# Reading a Predicted Interface: A Three-Helix Minibinder on Shikimate Kinase

The target is shikimate kinase from an actinomycete.

Target sequence: MTLVWVTGNSGAGKSAVCELLKHRGYEAIDADWEGYNHWVDRISGERVSDPPDPVPPGWLNRFGWTIDRAEVLALATRAADRTVFLCGSVENEDEVRDLFDVLICLVVDTPTLRSRLANRTTNSFGAHPEELAAALRDNDTAESTYRPLGATIVDSTRPLAVVTDEVLAASGGSRGGRGLGVDDPGQRRPEQGQEDG

Starting binder: QINLRLHEYPTVPALLILLIDFLVDARDALVGARRRNASAGGTEPSPEVRRIAGDIREIKEQTAQLERDNPAEFEAMRQ

In silico complex, binder last:
Amino acid sequence: MTLVWVTGNSGAGKSAVCELLKHRGYEAIDADWEGYNHWVDRISGERVSDPPDPVPPGWLNRFGWTIDRAEVLALATRAADRTVFLCGSVENEDEVRDLFDVLICLVVDTPTLRSRLANRTTNSFGAHPEELAAALRDNDTAESTYRPLGATIVDSTRPLAVVTDEVLAASGGSRGGRGLGVDDPGQRRPEQGQEDG
Amino acid sequence: QINLRLHEYPTVPALLILLIDFLVDARDALVGARRRNASAGGTEPSPEVRRIAGDIREIKEQTAQLERDNPAEFEAMRQ
Repeated sequence: MTLVWVTGNSGAGKSAVCELLKHRGYEAIDADWEGYNHWVDRISGERVSDPPDPVPPGWLNRFGWTIDRAEVLALATRAADRTVFLCGSVENEDEVRDLFDVLICLVVDTPTLRSRLANRTTNSFGAHPEELAAALRDNDTAESTYRPLGATIVDSTRPLAVVTDEVLAASGGSRGGRGLGVDDPGQRRPEQGQEDG
Repeated sequence: QINLRLHEYPTVPALLILLIDFLVDARDALVGARRRNASAGGTEPSPEVRRIAGDIREIKEQTAQLERDNPAEFEAMRQ
């Protein structure tokens, strides 16, 4: 029985992998969309409401996108009888990481991420070039963050079905070997912390 | 919007991938719209929130229809 953390930076495909896992009949949970992740005041530790849109200046300096350890413990109990995938990214990952049996980090090479985000921009209109550049820089640190943690690194430049197959393969065996993991413990999405997908 | 290039995706897996992309984009847009409405003091869904919620329902319905029309392909995916 396995509790699996599927993580990566914005644009790495976490939500898309989560949705395809669900369509394949697996228990997969999008932490951002299904109410597990929330904003906390870094000073008081209390939960706060979502920011306005656009996000006010200084919001990300004061508030963090986090998950409660008790909620992850409850998921681990549910994972006793079947594999559960929790998909997301939180700044307090180090407080809950020990509760997962498998860590998986989705990574995307810079050219592929640029194409994905530019395509969204064209179809959705409104993404700013500086936002694209920031997303590309944040992506470059994901692998170096998770590799020392023993995470399995999954190349998300490939078709979604292939990526999802690799996530499933990694979840079926606890990978104790040299993972290509990258830790990103402080990374927050620049916007209101909504799922990128 | 979501039916723009459907005739260019001749396989069920390709069409599913497209629908997932639209769903992910629509869910992201809904979060932003809800936050804008709440910041303006709204307690009822705005026209923008209602439109995007409708888009999400339509995407989910098209995905469900795709599954109903192609049961063998979806069963193979569950292996």

Every structure and every binding effect described here is a model's prediction, not an experimental finding.

## Helix one and helix three

Trial 1 makes one substitution, arginine 36 to asparagine, toward the end of the binder's first helix. For this variant, predicted affinity for the target falls relative to the current lead, which is still the starting design. The model settles on no pose for either sequence, so there are no contacts to compare. Asparagine is shorter and uncharged, so the lost positive charge may matter. Arginine 36 stays.

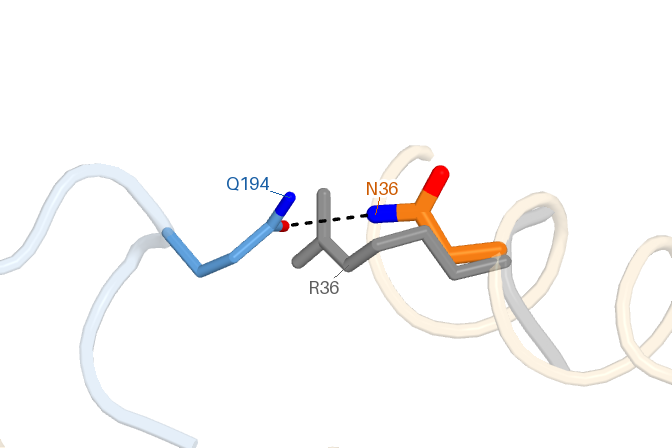
Close-up of arginine 36 to asparagine, with the old side chain gray, the new one orange and the target's Gln194 blue. Dashes in these pictures mark polar contacts in a single prediction; only those that persist from model to model count as bonds in the text.

Trial 2 turns to the binder's third helix, near the end of the chain: arginine 78 to tyrosine. The sequence containing it is predicted to bind the target more loosely. Again neither design has a settled pose. The change swaps a long, charged, flexible chain for a rigid aromatic ring, and that loss of charge or reach is a possible cause. The lead is unchanged.

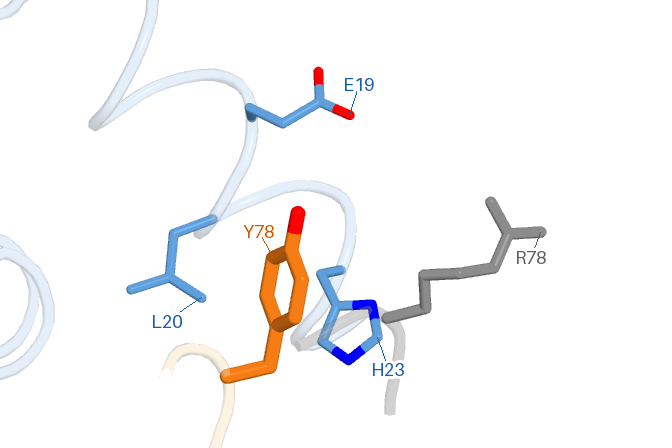
Close-up of arginine 78 to tyrosine, near the target's Glu19, Leu20 and His23.

Trial 3 pairs two substitutions on the first helix, leucine 16 to histidine and arginine 27 to leucine. In this binder, the pair reduces predicted binding. One change makes a greasy position more polar and the other makes a charged position greasy, so either could plausibly hurt. Without a settled pose, and with both made at once, the loss can't be assigned to one of them. Neither is kept.

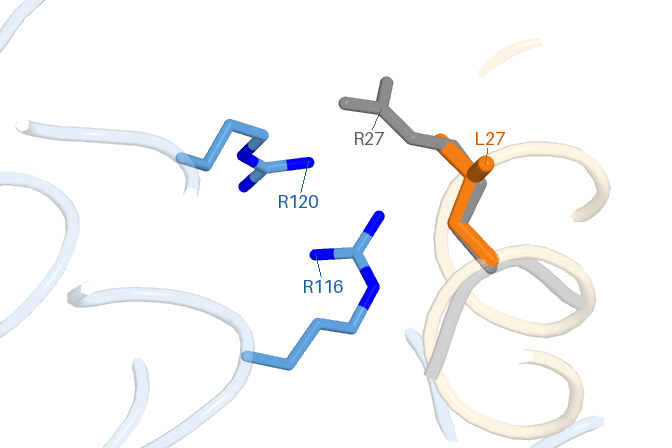
Close-up of arginine 27 to leucine, near the target's Arg116 and Arg120.

Trial 4 tests phenylalanine 74 to tryptophan on the third helix. With the current lead as the point of comparison, the predicted binding outcome is a loss. Both side chains are aromatic, but tryptophan is larger, and it may not fit where phenylalanine does. No settled pose is available to check this. Phenylalanine 74 remains.

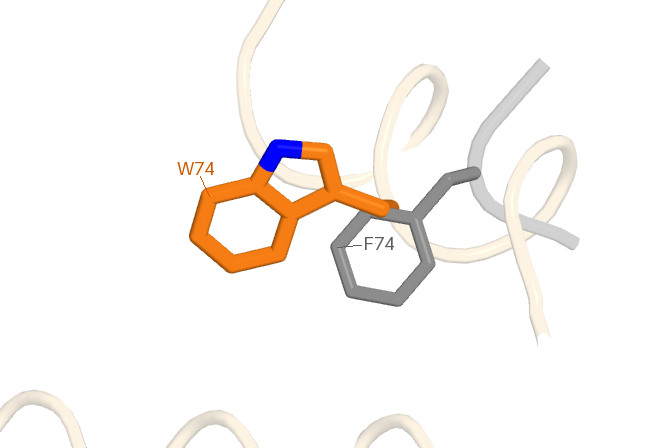
Close-up of phenylalanine 74 to tryptophan, where no target residue is close enough to be drawn.

Trial 5 combines arginine 27 to glutamine with arginine 78 to tyrosine, the latter already seen alone in trial 2. This variant is predicted to show weaker binding than the current lead. Together the two substitutions remove two positive charges, which may be the trouble. Tyrosine 78 also lost ground by itself, so the result says little about glutamine 27. Both arginines stay, and the pose remains unsettled.

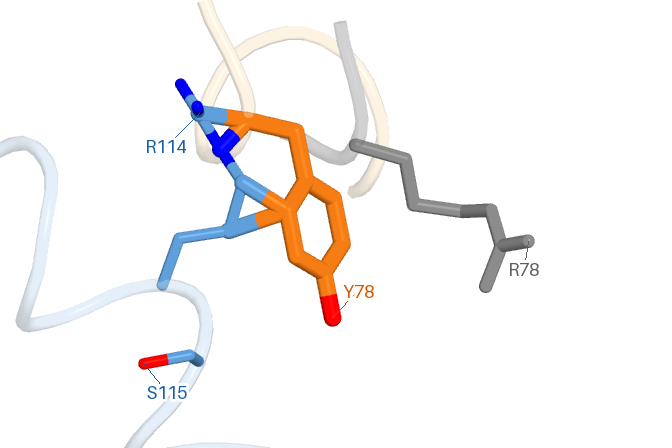
Close-up of arginine 78 to tyrosine, near the target's Arg114 and Ser115.

Trial 6 joins isoleucine 17 to alanine, on the first helix, with phenylalanine 74 to glutamine, on the third. The model's scoring places the double variant below the current lead. Both substitutions strip away greasy surface: alanine is much smaller than isoleucine, and glutamine is polar where phenylalanine is aromatic. That shared loss is a reasonable suspect, though no settled contacts confirm it. The lead carries on as it was.

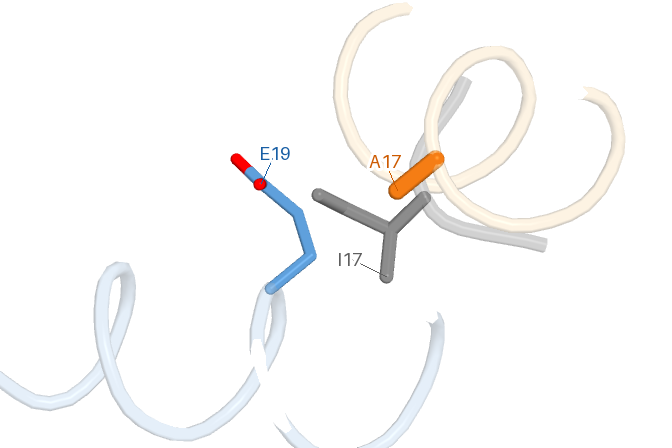
Close-up of isoleucine 17 to alanine, near the target's Glu19.

## The middle of helix one

Trial 7 changes leucine 23 to alanine and aspartate 25 to asparagine, two residues apart on the first helix. For this variant, predicted affinity falls relative to the current lead. One substitution trims a greasy side chain and the other removes a negative charge while keeping nearly the same size. Either loss might contribute, and the trial can't separate them. With no settled pose to consult, both original residues are retained.

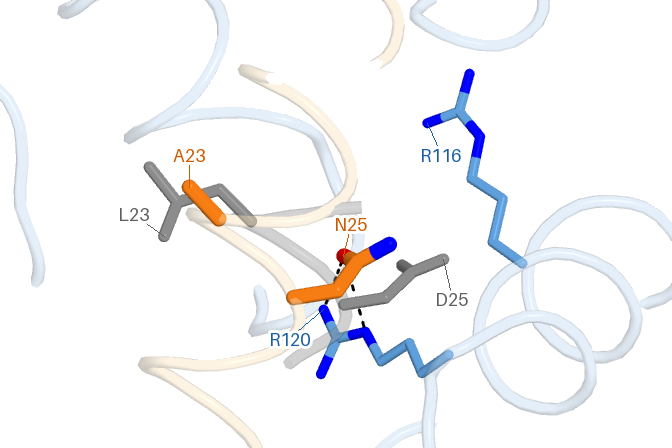
Close-up of leucine 23 to alanine and aspartate 25 to asparagine, near the target's Arg116 and Arg120.

Trial 8 returns to position 16, this time alone, with leucine 16 to glutamine. The sequence containing it is predicted to bind the target more loosely. Glutamine is similar in length but polar, which suggests that this position favors a greasy side chain. The model still offers no dependable pose, so what leucine 16 touches remains unknown at this point. It is kept.

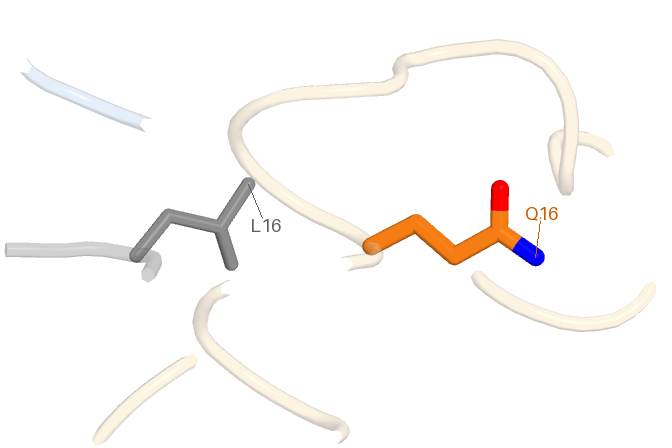
Close-up of leucine 16 to glutamine, where no target residue is close enough to be drawn.

Trial 9 substitutes leucine 18 to tyrosine, again on the first helix. In this binder, the change boosts predicted binding by a large margin. The model now settles on a pose, yet tyrosine 18 itself makes no lasting contact with the target. The contacts therefore don't explain the gain, and any benefit would have to be indirect. Tyrosine 18 is carried forward in the new current lead.

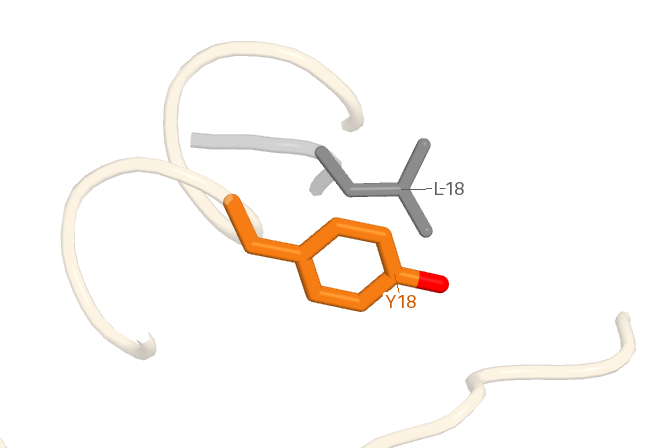
Close-up of leucine 18 to tyrosine, where no target residue is close enough to be drawn.

## The far end of helix one

Trial 10 makes two substitutions on the first helix, isoleucine 17 to valine and alanine 38 to arginine. Compared with the current lead, the predicted binding outcome is a wash. Valine 17 still rests against the target's Leu160, as isoleucine did. Arginine 38 gains a salt bridge with the target's Asp50, but the pose shifts, and the binder's Arg35 loses its side-chain hydrogen bond to the backbone of the target's Pro51. The gained and lost contacts may roughly cancel. Neither substitution is carried forward.

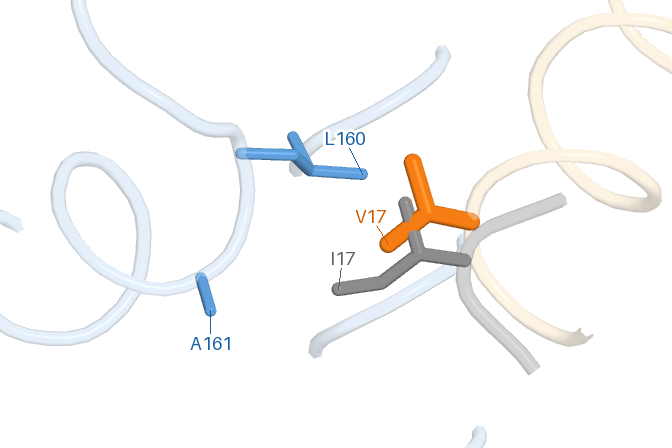
Close-up of isoleucine 17 to valine, near the target's Leu160 and Ala161.

Trial 11 combines leucine 16 to phenylalanine with arginine 36 to glutamine. The variant is predicted to show far weaker binding than the current lead. In the lead, leucine 16 sits against the target's His23, while arginine 36 lies along the target's Asp53 and forms a salt bridge with it. The variant has no settled pose. Neutral glutamine can't form that salt bridge, a likely part of the loss, but the larger phenylalanine may share the blame. The lead stands.

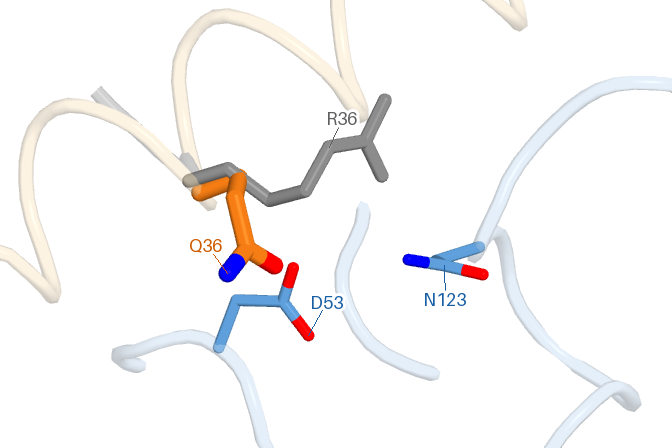
Close-up of arginine 36 to glutamine, near the target's Asp53 and Asn123.

Trial 12 pairs arginine 36 to leucine with arginine 78 to tryptophan. The model's scoring places the variant far below the current lead. Leucine 36 can't form the salt bridge with the target's Asp53. At the other site, arginine 78 rests against the target's Arg24 and Gly25, and tryptophan offers bulk in place of a flexible chain. The settled pose disappears. Losing the charge at 36 is a plausible cause, but the two effects can't be told apart, and both arginines stay.

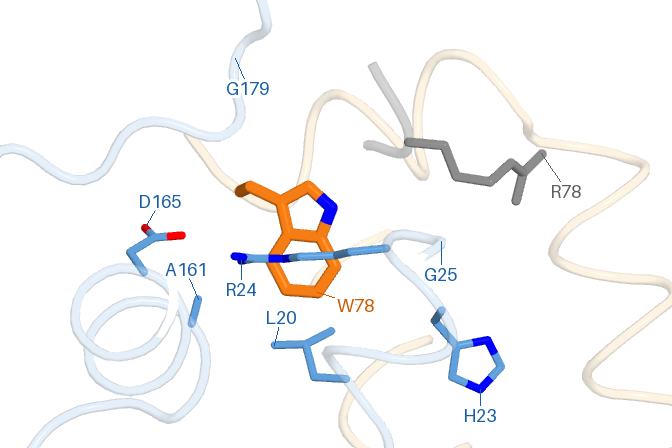
Close-up of arginine 78 to tryptophan, near the target's His23, Arg24 and Gly25.

## Helix one with its neighbours

Trial 13 changes leucine 15 to lysine on the first helix and glutamate 73 to aspartate on the third. For this variant, predicted affinity rises plainly relative to the current lead. Neither position has a lasting contact with the target, before or after. The first substitution swaps a greasy side chain for a charged one, and the second only shortens an acidic one. The contacts don't show why the pair helps, or which member matters. Both are carried forward.

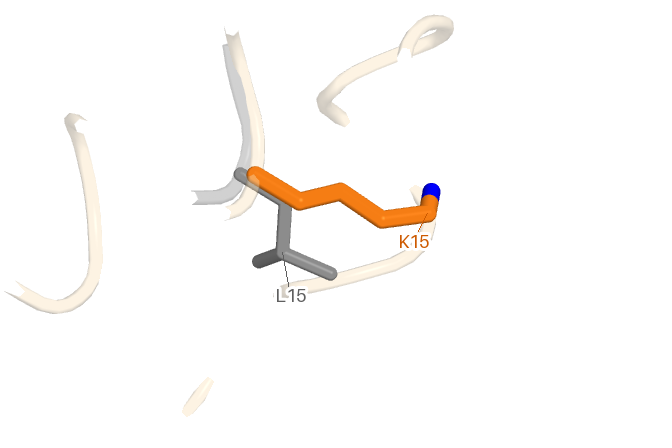
Close-up of leucine 15 to lysine, where no target residue is close enough to be drawn.

Trial 14 brings back isoleucine 17 to valine, now alongside alanine 53 to glutamate on the binder's second helix. The sequence containing both is predicted to bind the target more tightly, again by a plain margin. Valine 17 keeps its greasy contact with the target's Leu160, so the slightly smaller side chain seems to be tolerated. Glutamate 53 has no lasting contact with the target, and the source of the gain remains unclear. Both substitutions join the current lead.

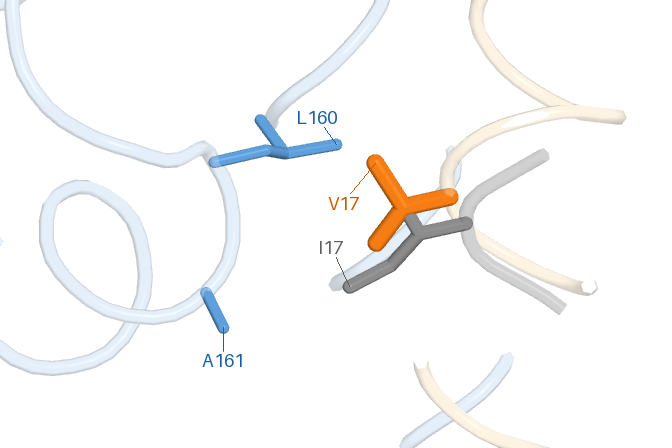
Close-up of isoleucine 17 to valine, near the target's Leu160 and Ala161.

Trial 15 substitutes leucine 16 to aspartate and isoleucine 20 to tyrosine, both on the first helix. In this binder, the pair sharply reduces predicted binding. Leucine 16 had rested against the target's His23, and isoleucine 20 against Ala16, Glu19, Leu20, His23 and Leu160. The variant keeps no settled pose. A charged group at 16 and a bulkier, more polar one at 20 probably suit this largely greasy contact poorly, though their shares are unknown. Neither is kept.

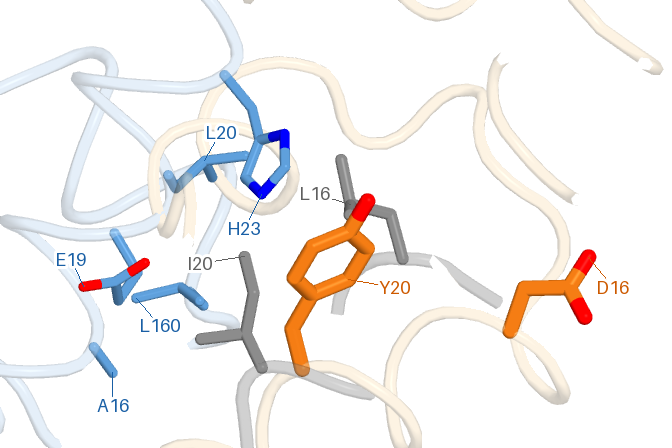
Close-up of leucine 16 to aspartate and isoleucine 20 to tyrosine, near the target's Ala16, Glu19, Leu20, His23 and Leu160.

Trial 16 joins threonine 63 to glycine, on the second helix, with arginine 78 to isoleucine, on the third. Measured against the current lead, the predicted binding outcome is a large loss. Threonine 63 had only a slight contact with the target's His23, whereas arginine 78 lay against Arg24 and Gly25. Isoleucine is shorter and uncharged, so it may not replace that contact, but glycine 63 could also contribute. The pose is lost, and the lead stays as it was.

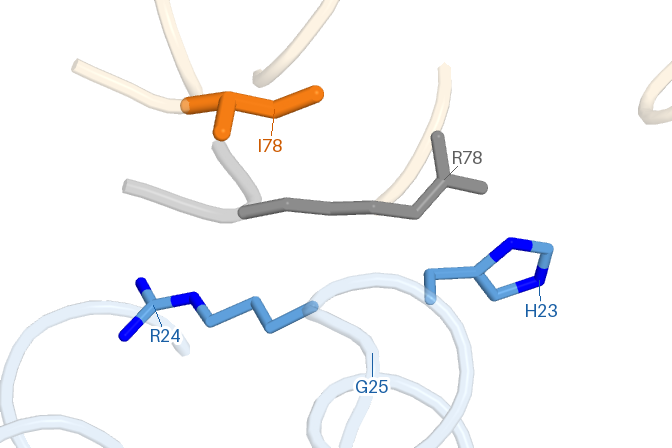
Close-up of arginine 78 to isoleucine, near the target's His23, Arg24 and Gly25.

## The assembled complex

The best design overall is the one from trial 14. It carries lysine 15, valine 17, tyrosine 18, glutamate 53 and aspartate 73, and its predicted binding is far stronger than that of the starting design.

Final binder: QINLRLHEYPTVPAKLVYLIDFLVDARDALVGARRRNASAGGTEPSPEVRRIEGDIREIKEQTAQLERDNPADFEAMRQ

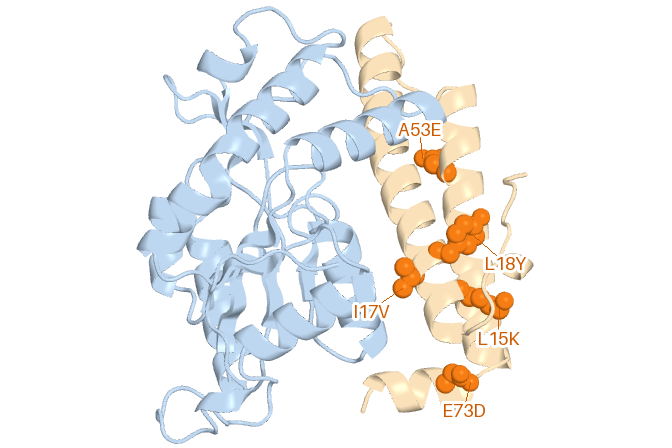
The whole final complex, with the target pale blue, the binder pale orange and the side chains that differ from the start shown as orange spheres.

## What this target wants from a binder

The predictions favor a first helix with a greasy face. Leu16, Val17, Ile20, Leu23 and Val24 of the binder lie along the target's Ser15, Ala16, Glu19, Leu20, His23 and Leu160. Position 16 is best left as leucine: glutamine alone loses ground, and histidine, phenylalanine and aspartate each appear in losing pairs. Position 17 accepts valine, while alanine appears only in a losing pair. Tyrosine at 20 is also suspect, though untested alone.

Charge matters around this greasy strip. The binder's Arg27 pairs with the target's Glu19 and touches Trp33, while Asp28 pairs with Arg120. Asp25, Asp28 and Ala29 line up against Phe125. Both replacements of Arg27 occur in losing pairs, so keeping its positive charge is sensible but not proven.

The target's loop from Asp50 to Asp53 favors positive and hydrogen-bonding side chains. Arg35 reaches the backbone of Pro51 and Pro52, Ser39 reaches the backbone of Asp53, and Arg36 rests against Asp53. Asparagine at 36 loses by itself, and neutral glutamine and leucine fail in company. An added arginine at 38 can reach Asp50, but with no net gain in the pair tested.

On the third helix, Arg78 is worth keeping beside Arg24 and Gly25. Tyrosine there loses alone, and tryptophan and isoleucine lose in pairs. Finally, the largest predicted gain comes from tyrosine 18, which has no lasting contact with the target, so positions away from the interface deserve testing even when the contacts can't explain their effects.